# Swapping antibody residues against a BPSL0761 family protein

The target was a BPSL0761 family protein from the Pseudomonas syringae group.

Target sequence: MRPPAEWRASTMTTAYERTRSVIETGGFLARISRDKTLPDRVREQARQLLRHYPTAEAVRLAGRCEAIRQVEV

Starting antibody Fv, numbered sequentially along each chain: VH: QVQLKQSGPGLVQPSQSLSITCTVSGFSLTDYDIHWVRQSPGKGLEWLGLIYARGFTDYSPAFISRLSISEDNSKSQVFFKMNSLQADDTAIYFCARESNNPDDYYLDYWGQGTSVTVSS VL: DIVMTQSQKFMSTTVGDRVSITCKASQNVGSDVAWYQQKPGQSPKLLIYSASSRYTGVPDRFTGSGSGTDFTLTISNMQSEDLADYFCQQDYSGNLITFGGGTKLEIK

A model of the two together, with the target as the first chain:
Amino acid sequence: MRPPAEWRASTMTTAYERTRSVIETGGFLARISRDKTLPDRVREQARQLLRHYPTAEAVRLAGRCEAIRQVEV
Amino acid sequence: QVQLKQSGPGLVQPSQSLSITCTVSGFSLTDYDIHWVRQSPGKGLEWLGLIYARGFTDYSPAFISRLSISEDNSKSQVFFKMNSLQADDTAIYFCARESNNPDDYYLDYWGQGTSVTVSS
Amino acid sequence: DIVMTQSQKFMSTTVGDRVSITCKASQNVGSDVAWYQQKPGQSPKLLIYSASSRYTGVPDRFTGSGSGTDFTLTISNMQSEDLADYFCQQDYSGNLITFGGGTKLEIK
């Protein structure tokens, strides 16, 4: 069963798009943590979020698992 | 010995893509960030982007629309690709290793450089 | 962006002299300044980091100083092998690093 193509393109985030967003967020947090033109609280918050943030490789693996569930279910 | 060796074409036609491979030895890409910097007579040294040890990337706002940096850790290689080259992209392109000391982001080892000419 | 300005593009000196190369940041960058040496046909080499710390293997005649907006690289007892371009760099803005325009040393 397949929704209309225009409906899916306008309303759904794919596993691929979500994976890319998570990876880019990791890079963004790392940039913020290094930029001393930003307030110390912002930099420290970015560092705290990064402490437990996965590697890009781990994020891609999780995204492949999500993609399988979106197709096979 | 820490070493960064660069390869890639030296002459590129306008609107085409540039690809450079930076092969590292003496350290692991999983432990160090790799930056890309270019040098031109008109603009001097310009930071282009980096790939973090953890595999994330960041790009200069001036280049983000046409620059892609990736890696293959099993081959100790970093890949630089820039699209839509124009004459003012003529420069020497370097890969460089950042120190992994906290709060110090200096570039302690540099590749030999790849001289790129964009013909008119 | 943080602009790093090296106002002297060329400097002439004599072996044995003391030379000071200046770099001015457009805003306060604390001590987050590095200095690089580049000889003709070669890639840059790190000399100084954190404004005043010498990198491994750098001769004692190279001294970095300054903080805030005004930074100086001083070469005492100038040697002929010190003929090169010298660049300052800030890393205060993290990844968005910027470089000075460079100062070329020439031996008289």
């Amino acid at each position: 069963m397949r929704p209309p193509a225009e409906w899916r393109a306008s309303t759904m985030t794919t596993a691929y798009e979500r994976t890319r967003s998570v990876i880019e967020t990791g890079g963004f947090l790392a940039r913020i943590s290094r930029d001393k033109t930003l307030p110390d609280r912002v930099r420290e918050q970015a560092r705290q979020l990064l402490r437990h943030y996965p590697t890009a490789e781990a994020v891609r693996l999780a995204g492949r698992c999500e993609a399988i569930r979106q197709v096979e279910v | 010995q820490v070493q960064l060796k660069q390869s890639g074409p030296g002459l590129v036609q306008p609107s085409q893509s540039l690809s450079i491979t930076c092969t590292v030895s003496g350290f692991s890409l999983t432990d160090y960030d790799i930056h890309w910097v270019r040098q031109s007579p008109g603009k001097g040294l310009e930071w282009l982007g980096l790939i973090y040890a953890r595999g994330f990337t960041d790009y200069s706002p001036a280049f983000i629309s046409r620059l892609s940096i990736s890696e293959d850790n099993s081959k100790s290689q970093v890949f630089f690709k820039m699209n839509s080259l124009q004459a003012d992209d003529t420069a020497i392109y370097f890969c460089a290793r950042e120190s992994n000391n906290p709060d110090d982001y200096y570039l302690d080892y540099w590749g030999q450089g790849t001289s790129v000419t964009v013909s008119s | 962006d943080i602009v790093m300005t090296q106002s002297q593009k060329f400097m002439s000196t004599t072996v044995g002299d003391r030379v000071s190369i200046t770099c001015k940041a457009s805003q306060n960058v604390g001590s987050d300044v590095a200095w690089y040496q580049q000889k003709p046909g070669q890639s840059p080499k790190l000399l100084i980091y954190s404004a005043s710390s010498r990198y491994t293997g750098v001769p004692d005649r190279f001294t970095g100083s300054g903080s805030g907006t005004d930074f100086t690289l001083t070469i005492s007892n100038m040697q002929s092998e010190d003929l090169a371009d010298y660049f300052c760099q800030q890393d205060y803005s993290g990844n968005l690093i910027t470089f000075g325009g460079g100062t070329k040393l020439e031996i008289k």

All structures and outcomes here were predicted by computation, and none was tested experimentally.

## The heavy CDR2 loop and both CDR3 loops

Trial 1 swapped heavy G to P at position 55, heavy F to I at position 56 and light S to L at position 93, for a large predicted loss. Heavy F56 had lain against target I23, G26, G27, Y53, T55 and A56, whereas isoleucine reached only target E24 and G27. Proline added contact with target I23, but heavy R54 lost its backbone hydrogen bond to target A56, suggesting a shifted loop. Light position 93 stayed peripheral.

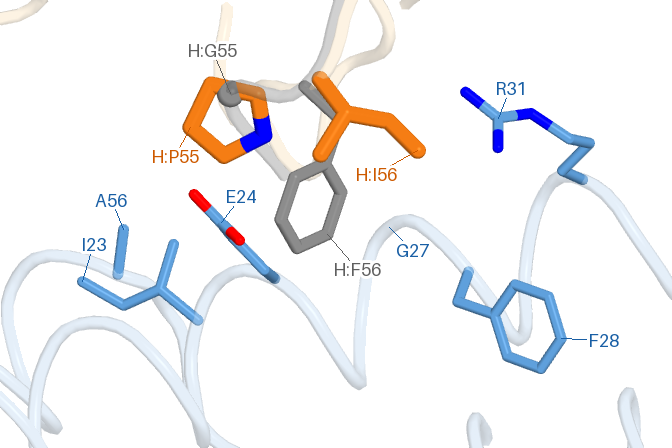
Heavy F56I and G55P near target I23, E24, G27 and A56, with the old binder laid onto the new pose, old side chains gray, new ones orange and target residues blue. In every panel, a dashed line is a polar contact in that particular model; the text follows the consensus of the predictions, so the two can differ.

Trial 2, heavy Y to S at position 105 with light N to E at position 95, gave a much poorer predicted binder than the start. Serine traded the ring's contact with target R34 for a hydrogen bond, while glutamate lost light N95's hydrogen bond to the same arginine.

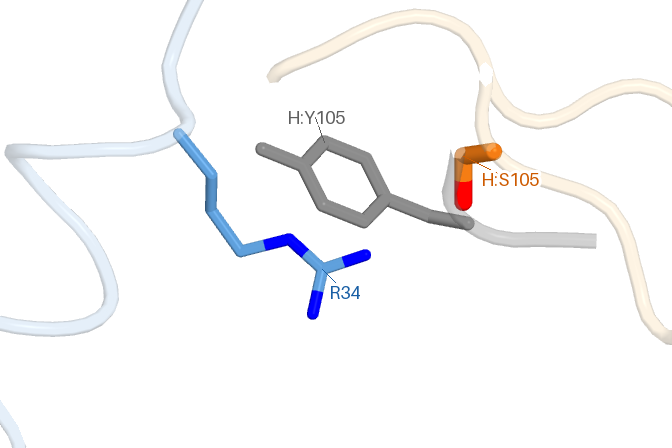
Heavy Y105S beside target R34.

Trial 3 swapped heavy D to E at position 103 and light I to A at position 97. This was predicted to be helpful and became the current lead. The longer acid only grazed target K36, and light position 97 made no steady contact either way, so the contacts did not explain the gain.

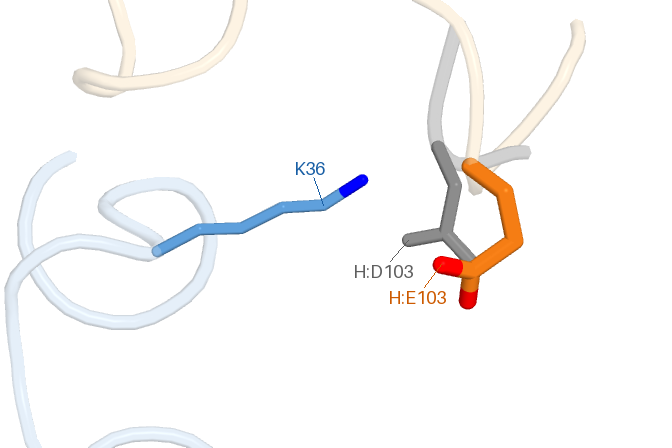
Heavy D103E beside target K36.

## Around target R31, R34 and K36

In trial 4, heavy D to E at position 58 with heavy Y to M at position 105 was predicted to be harmful. Either acid formed a salt bridge with target R31. However, methionine scarcely reached target R34, and heavy Y52 lost a hydrogen bond to the backbone of target R31.

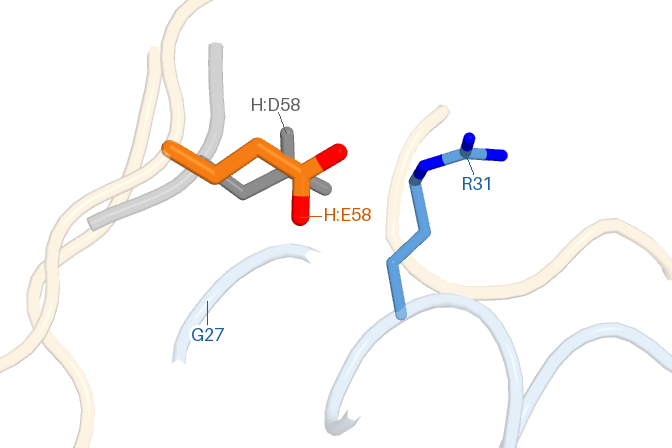
Heavy D58E near target G27 and R31.

Trial 5 swapped heavy D to G at position 33 and light Y to T at position 92, a predicted loss. Glycine removed a salt bridge to target R34, which also lost its hydrogen bond with light N95. Threonine kept the backbone pairing with target K36 but no longer covered target T37. Either swap could have been responsible.

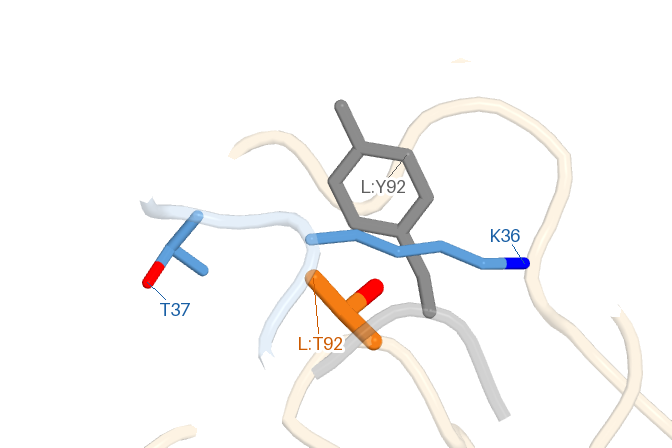
Light Y92T near target K36 and T37.

Trial 6, heavy E to N at position 98 with light D to S at position 32, was predicted to be harmless but no better, so the current lead stayed. The acids' salt bridges to target R34 and K36 disappeared. New hydrogen bonds to that lysine, from the serine and the heavy E103 backbone, may have compensated.

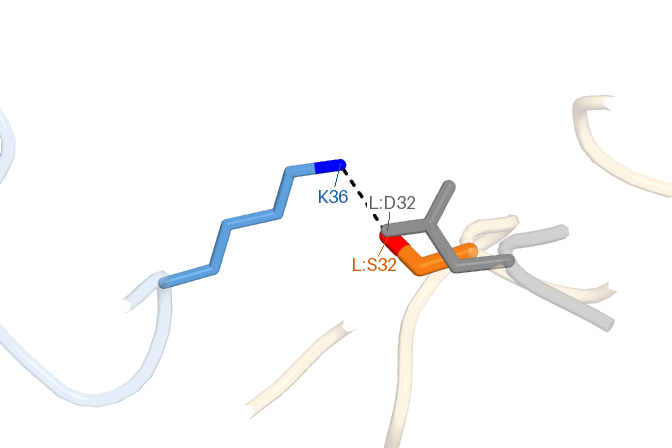
Light D32S beside target K36.

## Heavy CDR2 and light CDR3

Trial 7 swapped heavy R to M at position 54 and light Y to N at position 92. Predicted binding hardly changed, and neither was kept. Methionine lost the hydrogen bonds to the backbone of target L50 and Y53, and asparagine lost the ring's contacts with target K36 and T37. Their backbone pairings with target A56 and K36 survived, which may explain the tolerance.

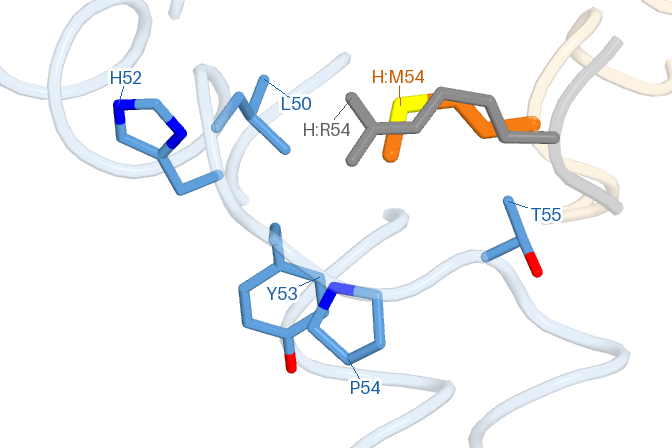
Heavy R54M near target L50, Y53 and T55.

With heavy Y to N at position 52 and heavy G to M at position 55, trial 8 was predicted to bind worse. Tyrosine had rested against target A30 and R34 and hydrogen-bonded to the target R31 backbone. The smaller asparagine merely brushed target A30, and methionine added only glancing contacts.

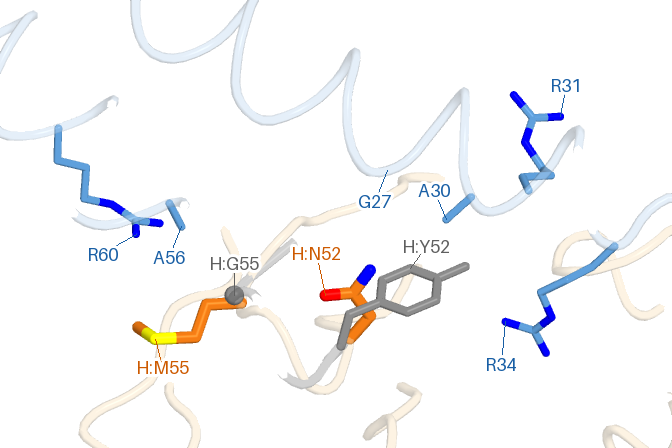
Heavy Y52N and G55M near target A30, R31, R34 and A56.

Trial 9 swapped light Q to H at position 27 and light N to E at position 95, giving a poorer predicted binder. Histidine dropped a faint contact with target T37. Glutamate again gave up the hydrogen bond to target R34, this time lying against target R31 without forming a salt bridge.

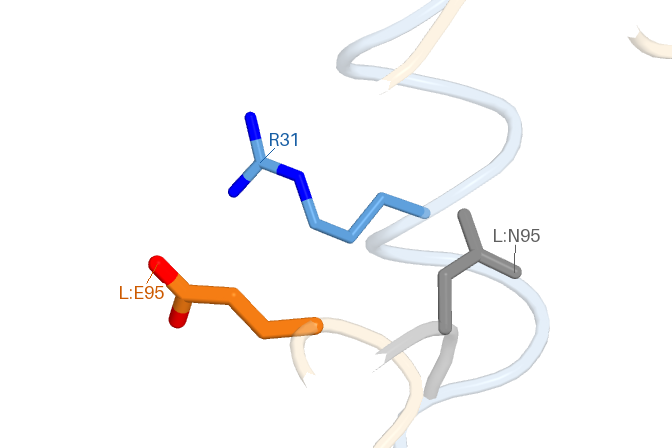
Light N95E beside target R31, with the old binder laid onto the new pose.

Trial 10 combined heavy R to K at position 54, heavy Y to S at position 105 and light N to P at position 95. It was a predicted gain and became the current lead. Lysine preserved the hydrogen bonds to the backbone of target L50 and Y53 while leaning against target T55. Proline settled against target R31, perhaps also stiffening its own loop. Both proline and serine gave up contacts with target R34, so losing those was probably not enough to explain trial 2.

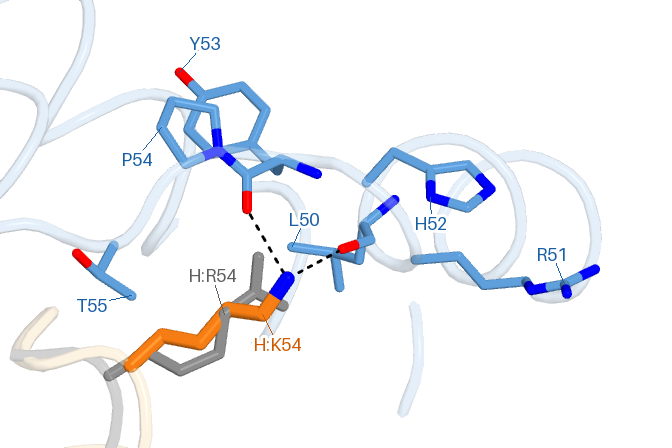
Heavy R54K near target L50, Y53 and T55.

## The aromatic rings of heavy CDR2

Trial 11 swapped heavy F to L at position 56 and heavy S to N at position 105, and was predicted to bind far worse. Leucine still met target I23, G26 and Y53 but lost G27, T55 and A56. Asparagine's new hydrogen bond to target R34 did not make up the difference. Glycines leave a shallow patch on a helix, which probably suits a flat ring better than a branched chain.

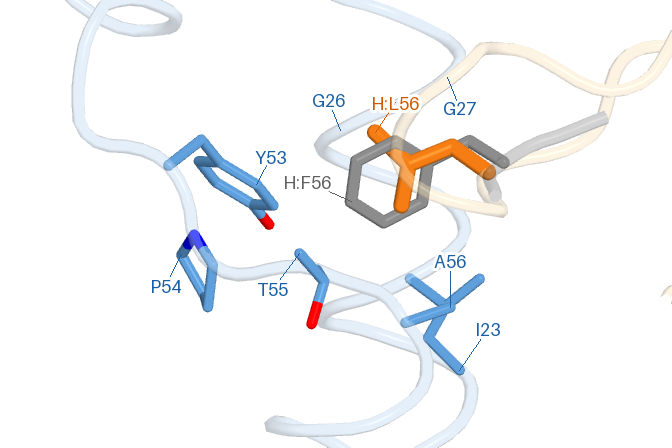
Heavy F56L near target I23, G26, G27 and Y53.

In trial 12, heavy Y to N at position 52 with heavy G to F at position 55 brought a large predicted loss. Asparagine again fell short of target R34, and phenylalanine only skimmed target A56. Heavy E71 also came near the like-charged target E57. The loss came despite new salt bridges from heavy E103 to target R43 and R47.

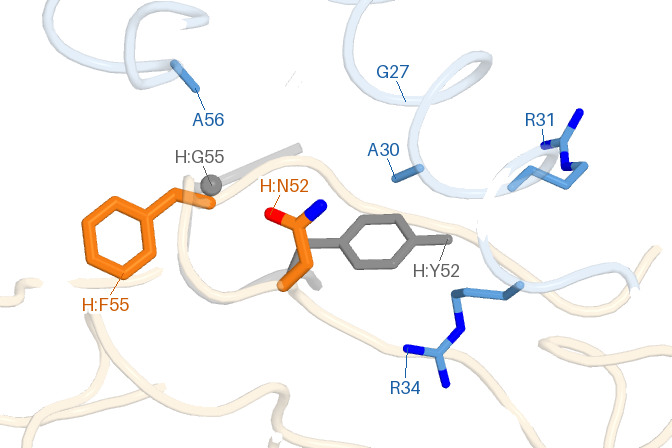
Heavy Y52N and G55F near target A30, R34 and A56.

Trial 13 swapped heavy Y to V at position 52, heavy T to I at position 57 and light Y to R at position 92. The result was a much poorer predicted binder. Arginine reproduced light Y92's contacts and isoleucine stayed marginal. That left valine, with only faint contact to target A30 and R34, as the likeliest cause.

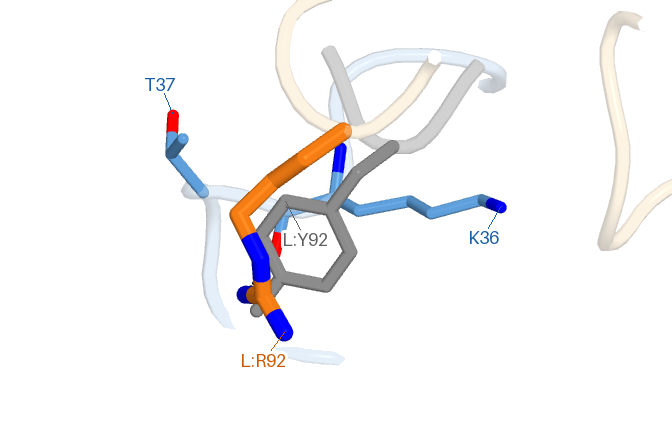
Light Y92R near target K36 and T37.

Trial 14, heavy F to L at position 56 with light D to S at position 91, was predicted to be harmful. Leucine again left target G27, T55 and A56 uncovered, while serine removed only a slight contact with target R34. This pointed once more to the missing ring.

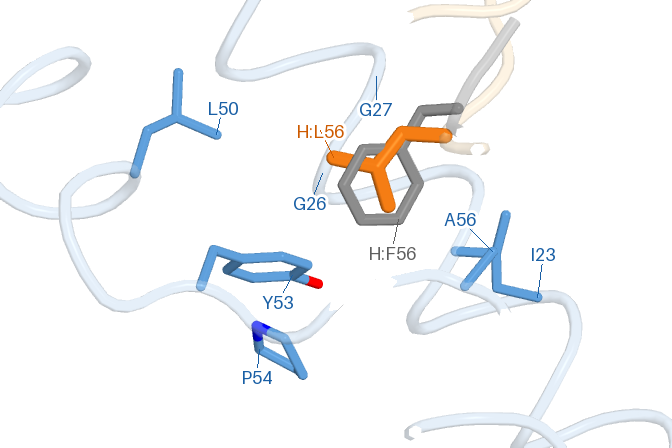
Heavy F56L near target I23, G27, Y53 and A56.

## Around the loop glycines

Trial 15 swapped heavy G to L at position 55 and light G to E at position 94, for a predicted loss. Glutamate pressed against target R34 and D35, leucine added little, and salt bridges appeared elsewhere. Yet neighboring heavy F56 lost target T55 and light P95 lost target R31, hinting that the added side chains disturbed both loops.

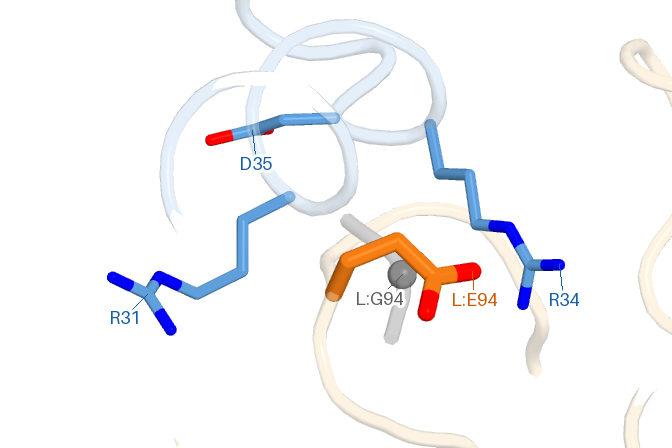
Light G94E near target R31, R34 and D35.

In trial 16, heavy Y to L at position 52 and light G to N at position 94 gave a poorer predicted binder. Leucine held target A30 but not R34. Asparagine did reach that arginine, though it seemed no substitute for a ring, and heavy D58 sat less snugly against target R31.

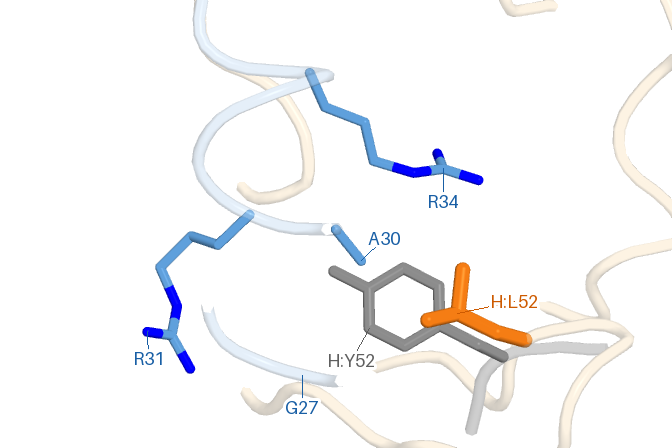
Heavy Y52L near target A30, R31 and R34.

Trial 17 paired heavy G to L at position 55 with light G to Q at position 94, and was predicted to bind worse. Glutamine gained contact with target R34, but heavy F56 again lost target T55. Since glutamine is neutral, charge alone probably did not explain trial 15.

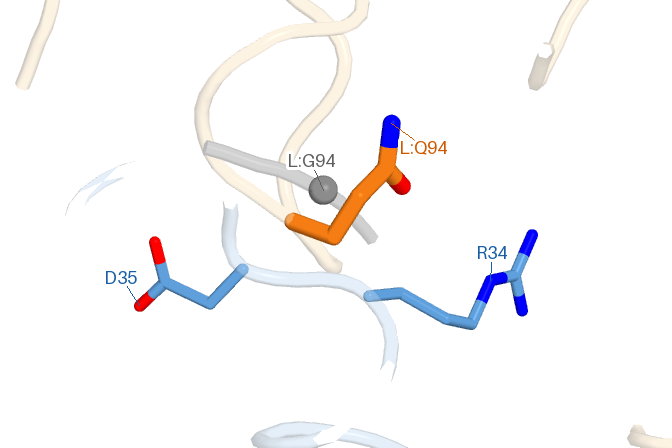
Light G94Q near target R34 and D35.

## The acids facing target R34 and K36

Trial 18 swapped heavy E to N at position 98 and light D to S at position 32, giving a better predicted binder that became the current lead. As in trial 6, the acids' salt bridges vanished and serine hydrogen-bonded to target K36. This time the heavy P102 backbone also bonded to target R34, and heavy E103 formed a salt bridge with target R47. The swaps from trial 10 may have let heavy CDR3 settle differently, so a neutral pair can be worth retrying on a new background.

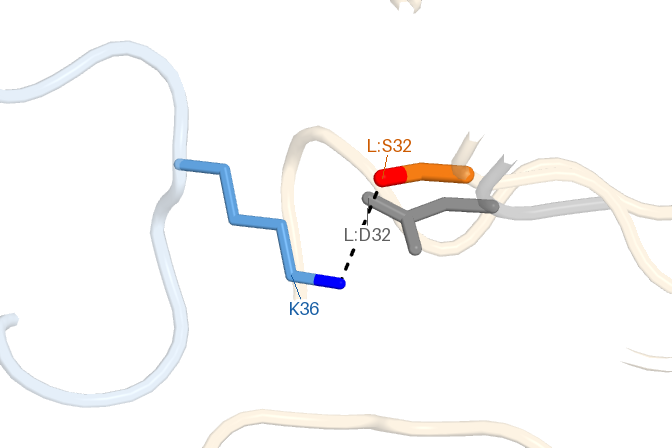
Light D32S beside target K36.

## The whole interface

Trial 18 gave the best design, predicted to bind far better than the start. It carried heavy K54, N98, E103 and S105, with light S32, P95 and A97.

Final sequence: VH: QVQLKQSGPGLVQPSQSLSITCTVSGFSLTDYDIHWVRQSPGKGLEWLGLIYAKGFTDYSPAFISRLSISEDNSKSQVFFKMNSLQADDTAIYFCARNSNNPEDSYLDYWGQGTSVTVSS VL: DIVMTQSQKFMSTTVGDRVSITCKASQNVGSSVAWYQQKPGQSPKLLIYSASSRYTGVPDRFTGSGSGTDFTLTISNMQSEDLADYFCQQDYSGPLATFGGGTKLEIK

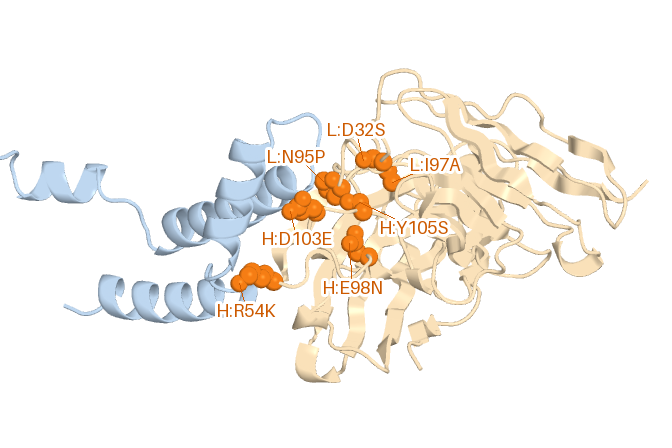
The final complex, with the target pale blue, the binder pale orange and side chains that differ from the start as orange spheres.

No swap was tested alone, so preferences at single positions remain inferences. The predictions most consistently favored aromatic rings: heavy F56 over target I23, G26, G27 and Y53, and heavy Y52 against target A30 and R34. Heavy position 54 and light position 92 paired with the target backbone and seemed more tolerant, with lysine and tyrosine in the best design.

The target's basic residues were met by acids: heavy D33 at target R34, heavy D58 at target R31, heavy E103 at target R43 and R47, and heavy D104 and light D91 at target K36. Not every acid was needed, since the predictions ultimately favored small neutral polar residues at heavy position 98 and light position 32. Proline at light position 95 fitted against target R31.

The predictions argued against non-aromatic residues at heavy positions 52 and 56, glutamate at light position 95, and replacing the glycines at heavy position 55 and light position 94.